The binder, an antibody Fv, covers a largely helical surface of cytochrome b-c1 complex subunit 7 from Aculeata. Its light chain meets the target's N-terminus, while its heavy chain spreads over neighbouring helices and loops.

Target: MFTVRKLAFELSGYNKYGVYTHDMIDYTDPVVREALRRLPKDMLDARNFRIIRAMQLNFLKTYLPREKWVTFEQDLEYRYLGQYIKEIEAERAEIQKFGCLNYSDTDWPADKPI

Starting design: VH: EVKLVESGGGLVKPGGSLKLSCAASGFSFVLSILSWVRQTPEKRLEWVVSINFFGTAFYLDSVKGRFTVSRDNARNILYLQMTSLRSEDTAMYFCARVKYIGYNLYQVMDVWGAGTSVTVSS VL: DVLMTQTPLSLPVSLGDQASISCRSSQTLLEDDGINYLDWFLQKPGQSPKLLIYKASNRYSGVPDRFSGSGSGTDFTLKISRVEAEDLGVYYCFQSYDLQYTFGGGTKLEIK

Backbone model:
Amino acid sequence: MFTVRKLAFELSGYNKYGVYTHDMIDYTDPVVREALRRLPKDMLDARNFRIIRAMQLNFLKTYLPREKWVTFEQDLEYRYLGQYIKEIEAERAEIQKFGCLNYSDTDWPADKPI
Amino acid sequence: EVKLVESGGGLVKPGGSLKLSCAASGFSFVLSILSWVRQTPEKRLEWVVSINFFGTAFYLDSVKGRFTVSRDNARNILYLQMTSLRSEDTAMYFCARVKYIGYNLYQVMDVWGAGTSVTVSS
Amino acid sequence: DVLMTQTPLSLPVSLGDQASISCRSSQTLLEDDGINYLDWFLQKPGQSPKLLIYKASNRYSGVPDRFSGSGSGTDFTLKISRVEAEDLGVYYCFQSYDLQYTFGGGTKLEIK
């Protein structure tokens, strides 16, 4: 039922600006950066549009029409970076187990360009 | 490197006001959730407030109405405006970055500043 | 609000000993997604808190494997298999299940 998580999502305001939780993840995290690099171009473009629109709405202190708000259930169903993050984390774990490099969450260089 | 530096602490009388700042670098400030957490003289930790990308804030009930968090995304500065200060607000105030971890998007306060001291005393 | 109770308040140890710290919450921290919203922090003297464990049992980056977390629901445990001098300080559990986030009162790990 996710009662507290649903309340947190609805109070955040993200839904009223038409963004999903996965739109708002910090892209300077190296796992997230790689996930975004693997994301199909059309999905990446749609994400960037949603973020730009949300920034404009927030600057103008307004929301989307209520029928365009993202519901908690829609957000749960559109965790589009999830599969990529899971794959990348599995790859990092495999490299640590069988690779030649020392490995931790910080082994993925934060400053590596995408 | 991710870095958070608090400032603005000091001595203030009950009923007074003080504005704390937290300067951030090394991460996407604009897309981050940020928090203020305080530590009392008794070493108890209390979460005070979190603020998201859009400036929407969630407050500890005991400070709601007295404290206002804000963020300047152009300068990467988090603020905490404190008013109607009480002796129980005496604490070391830390700012912290909230990071999403893993495919579950679990949120953690993974980087904290060194803190700034606030004393509310007659 | 969720009350977080830690025991013991102070835990004197000798270097090399195993240490065990308990955290109990007044309500479940286990959400429908199967996640326990419970973290552990260590605050060394003169420093800010540092994250050790998230989701009850996951070590944060750079945390030595001698630290382990366990438990679910309302009862959680942090164990240190071989205490080193750098492990000394105050350990706090923290819940983010409820929107009024709360910390435990702390457990001071100190030399006997």

All structures and binding outcomes here are computed predictions, not measurements. Numbering runs sequentially along each chain. Binder residues are marked heavy or light, and the rest belong to the target. Each candidate is made from, and compared with, the best design so far.

## Candidate 1

Heavy Ser32 grazes Asp26, heavy Phe53 rests on Met24 and Met55, and light Glu31 touches Phe2 and forms a salt bridge with Arg5. What follows from heavy S32F, heavy F53L and light E31D?

The modelled interface deteriorates sharply, and no reliable pose emerges. Added bulk, a lost ring or a shortened acid could each be responsible.

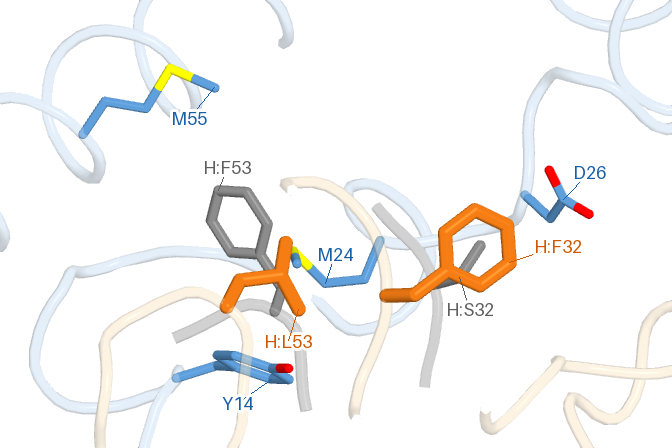
Heavy F53L and S32F beside Tyr14, Met24, Asp26 and Met55, with old side chains gray, new ones orange and target residues blue. The close-ups each come from a single predicted structure, whose polar contacts are dashed; a bond that most other predictions lack is treated as absent in the text.

## Candidate 2

Heavy Ser28 brushes Asp26, Tyr27 and Thr28. Heavy Phe54 nestles among Tyr14, Tyr17, Val19, Ala54 and Asn58, and light Asp32 hydrogen-bonds to the backbone of Met1 and Phe2. How do heavy S28L, heavy F54E and light D32T fare?

They leave the modelled interface far worse and the binder's placement uncertain. Burying a charge in a largely nonpolar pocket is a likely cost, though not an isolated one.

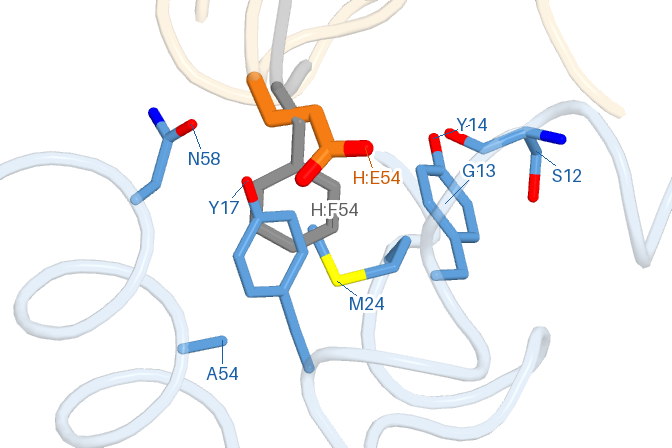
Heavy F54E, laid onto the earlier design's pose, near Tyr14, Tyr17, Ala54 and Asn58.

## Candidate 3

Heavy Leu31 lies against Tyr27, and heavy Phe58 against Leu11. What happens with heavy L31F and F58L?

The modelled interface improves greatly, and both replacements are kept. Heavy Phe31 reaches Met24, Asp26, Tyr27 and Met55, while heavy Leu58 makes no lasting contact. Heavy Phe54 gains Met24, and heavy Arg97 loses its salt bridge to Asp26. The new ring's broader packing probably outweighs the losses.

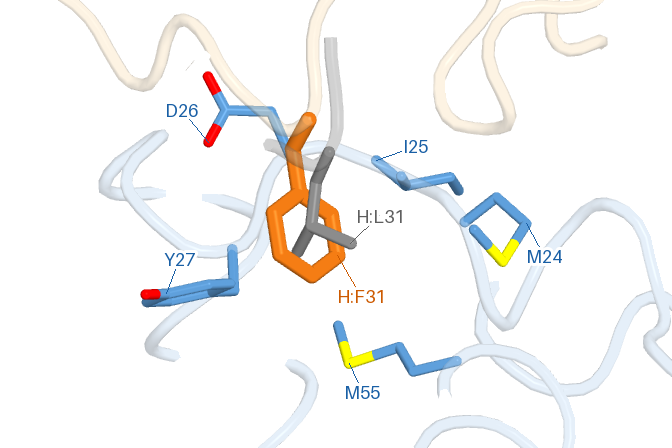
Heavy L31F beside Met24, Asp26, Tyr27 and Met55.

## Candidate 4

Heavy Phe53 sits on Met24 and Met55, heavy Leu58 lacks a steady partner, and light Glu31 meets Phe2 and Arg5. Where do heavy F53W, heavy L58F and light E31D lead?

The result is a steep deterioration in the modelled interface. Heavy Trp53 keeps both methionines and heavy Phe58 touches Leu11 and Ser12, but light Asp31 only skims Arg5. Light Asp32 also loses its bond to Met1. Aspartate may be too short to sustain the salt bridge.

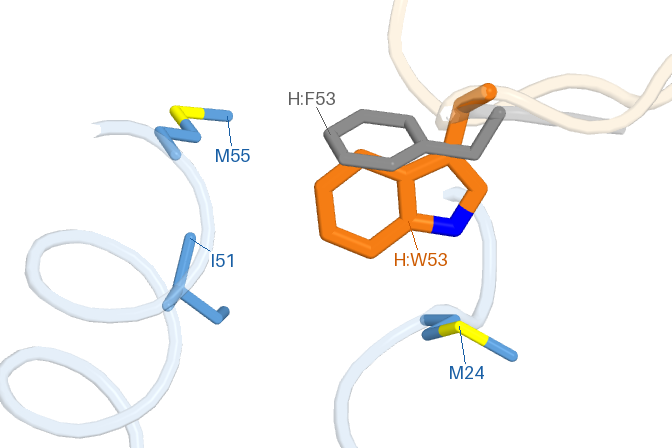
Heavy F53W beside Met24, Ile51 and Met55.

## Candidate 5

Heavy Phe53 still contacts the two methionines, and light Ile35 has no stable target contact. What comes of heavy F53W with light I35L?

The modelled interface deteriorates. Heavy Trp53 adds Ile51 and a hydrogen bond to the Met24 backbone, light Leu35 gains nothing, and heavy Phe54 loses Val19. These contacts do not clearly explain the decline.

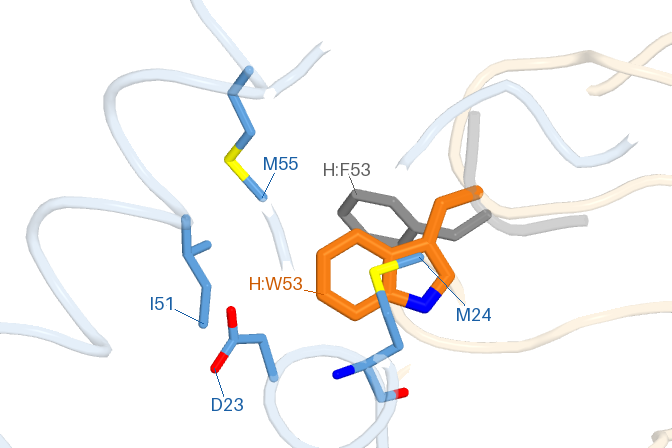
Heavy F53W near Asp23, Met24, Ile51 and Met55.

## Candidate 6

Heavy Phe31 spans Met24, Asp26, Tyr27 and Met55, while heavy Thr56 leans on Ser12. What do heavy F31L and T56V do?

Again the modelled interface deteriorates. Heavy Leu31 retains only Tyr27, whereas heavy Val56 still touches Ser12. This supports a role for the ring at heavy 31, although losing threonine's hydroxyl may also matter.

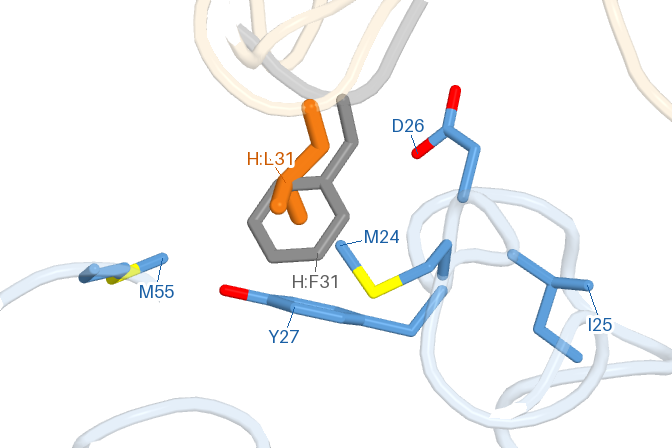
Heavy F31L beside Met24, Asp26, Tyr27 and Met55.

## Candidate 7

Heavy Phe54 contacts Tyr14, Tyr17, Val19, Met24, Ala54 and Asn58, and light Leu99 covers Val4, Leu7 and Ala8. How does the complex respond to heavy F54L and light L99M?

No dependable pose is found, and the modelled interface deteriorates severely. Both replacements stay hydrophobic, so shape may matter in at least one site.

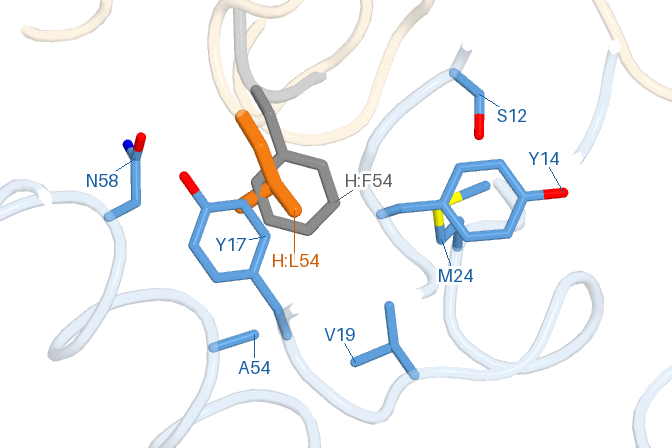
Heavy F54L among Tyr14, Tyr17, Val19, Met24, Ala54 and Asn58.

## Candidate 8

Heavy Phe31 and Phe54 flank Met24, while heavy Gly102 lightly touches Ile85 and Glu89. What is the effect of heavy F31W, F54L and G102K?

A large deterioration leaves the modelled interface without a trustworthy pose. All three candidates lacking heavy Phe54 have now lost their pose, suggesting the pocket prefers a ring, though each carries other replacements.

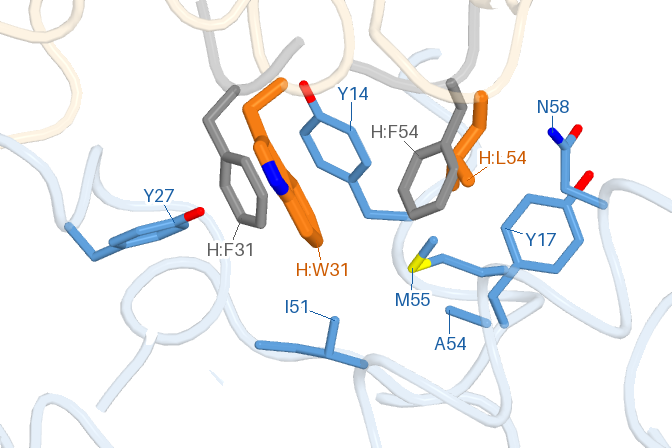
Heavy F54L and F31W near Tyr14, Tyr17, Tyr27, Met55 and Asn58.

## Candidate 9

Heavy Asn52 hydrogen-bonds to the Ser12 backbone, heavy Phe53 lies on Met24 and Met55, and light Ser96 bonds through its backbone to Arg5. What do heavy N52E, heavy F53W and light S96D bring?

The modelled interface improves, and all three carry forward. Heavy Trp53 presses against Tyr14 and Met24 and bonds to the Met24 backbone, while heavy Phe54 trades Val19 for Met55. Heavy Glu52 only grazes Ser12 and Tyr14, as light Asp96 does Arg5. Given candidates 4 and 5, any benefit from tryptophan seems to depend on the accompanying replacements.

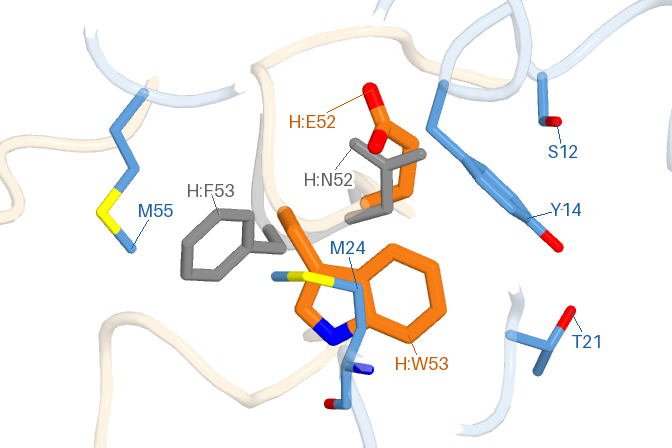
Heavy F53W and N52E near Ser12, Tyr14, Met24 and Met55.

## Candidate 10

Heavy Trp53 holds Tyr14 and Met24, and heavy Tyr103 rests on Gly82 and Lys86. How do heavy W53F and Y103E compare?

Here the modelled interface deteriorates. Both positions keep their neighbours, but heavy Phe53 cannot donate the hydrogen bond to Met24, and heavy Glu103 forms no salt bridge with Lys86. The lost bond or the lost tyrosine ring could explain it.

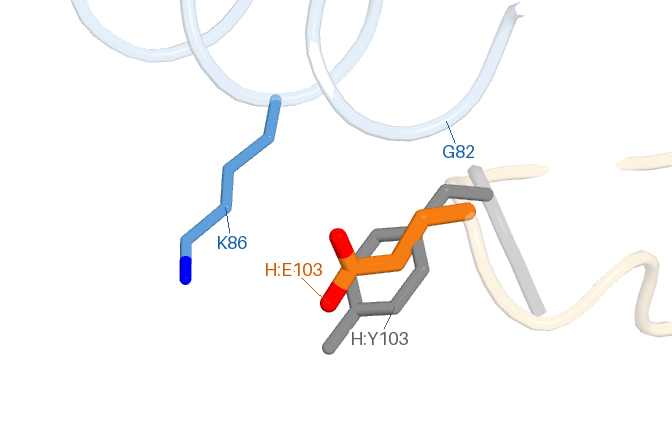
Heavy Y103E beside Gly82 and Lys86.

## Candidate 11

Light Asp33 touches Phe2, and light Asp96 sits just within reach of Arg5. What follows light D33Q and D96W?

The modelled interface deteriorates heavily, with no settled pose. Removing two negative charges near the target's basic N-terminal region may hurt, as may tryptophan's bulk.

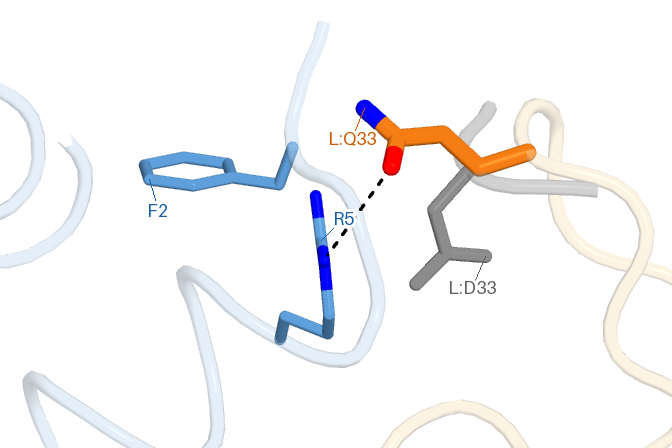
Light D33Q beside Phe2 and Arg5.

## Candidate 12

Neither heavy Leu58 nor light Tyr101 contacts the target consistently. What changes with heavy L58F and light Y101E?

This pair improves the modelled interface and is retained. Heavy Phe58 covers Leu11 and Ser12, while light Glu101 finds no steady partner. The restored ring is a plausible contributor, but it also appears in candidate 4, and the glutamate could act indirectly.

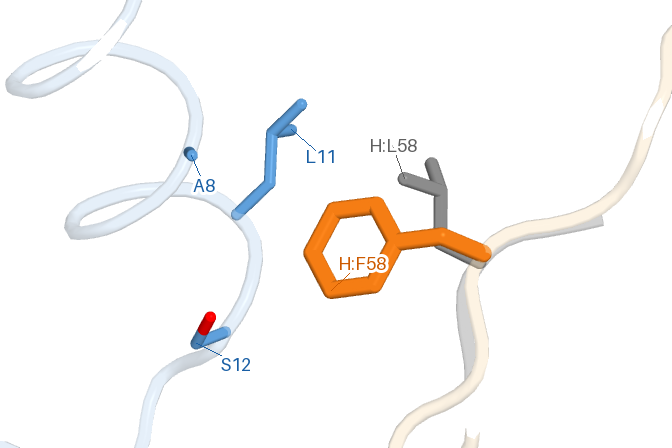
Heavy L58F near Ala8, Leu11 and Ser12.

## Candidate 13

Heavy Thr56 hydrogen-bonds to the Ser12 backbone, and light Glu31 touches Phe2 and pairs with Arg5. How do heavy T56I and light E31Y turn out?

The pose becomes uncertain as the modelled interface deteriorates drastically. Isoleucine lacks the hydroxyl and tyrosine the charge, so two polar anchors are probably lost together.

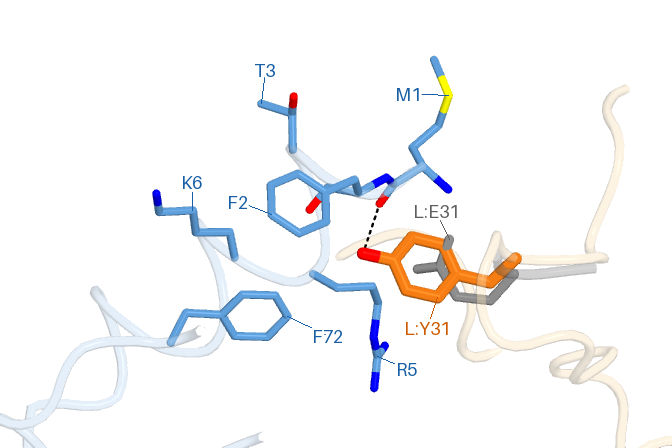
Light E31Y near Met1, Phe2, Arg5 and Lys6.

## Candidate 14

Heavy Ser28 skims Asp26, Tyr27 and Thr28, and heavy Leu105 lies across Thr21, His22, Ile25 and Arg79. What results from heavy S28T and L105N?

The modelled interface is essentially unchanged, so neither is kept. Heavy Thr28 touches Tyr27 and hydrogen-bonds to the target's Asp26 and Thr28. Heavy Asn105 keeps Thr21 and bonds to His22 but gives up Ile25 and Arg79. New polar bonds may offset lost packing.

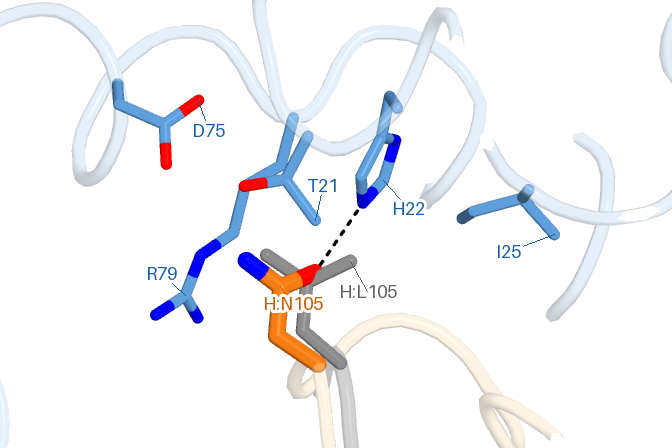
Heavy L105N near Thr21, His22, Ile25 and Arg79.

## What the target favors

Candidate 12 is the best overall, with a confidently modelled interface far better than the starting one. It carries heavy L31F, N52E and F53W, plus light S96D and Y101E.

Final design: VH: EVKLVESGGGLVKPGGSLKLSCAASGFSFVFSILSWVRQTPEKRLEWVVSIEWFGTAFYLDSVKGRFTVSRDNARNILYLQMTSLRSEDTAMYFCARVKYIGYNLYQVMDVWGAGTSVTVSS VL: DVLMTQTPLSLPVSLGDQASISCRSSQTLLEDDGINYLDWFLQKPGQSPKLLIYKASNRYSGVPDRFSGSGSGTDFTLKISRVEAEDLGVYYCFQDYDLQETFGGGTKLEIK

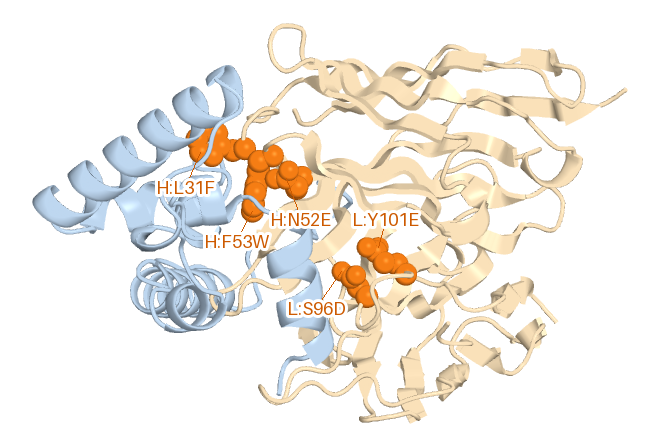
The final complex, with the target pale blue, the binder pale orange and side chains that differ from the start as orange spheres.

The predictions favor an aromatic cluster around Met24: heavy Phe31 toward Tyr27, heavy Phe54 against Tyr14 and Tyr17, and, in this final context, heavy Trp53 bonding to the Met24 backbone. Heavy Phe58 and the hydroxyl of heavy Thr56 suit Leu11 and Ser12, and heavy Tyr103 covers Gly82 and Lys86. At the N-terminus, they favor light Glu31 paired with Arg5, acids at light 32 and 33, and light Leu99 on the hydrophobic helix face.

Since every replacement is tested in company, these preferences are inferences. The predictions argue most consistently against giving up the ring at heavy 54, shortening or neutralizing light Glu31, and stripping negative charge from the light chain near Arg5.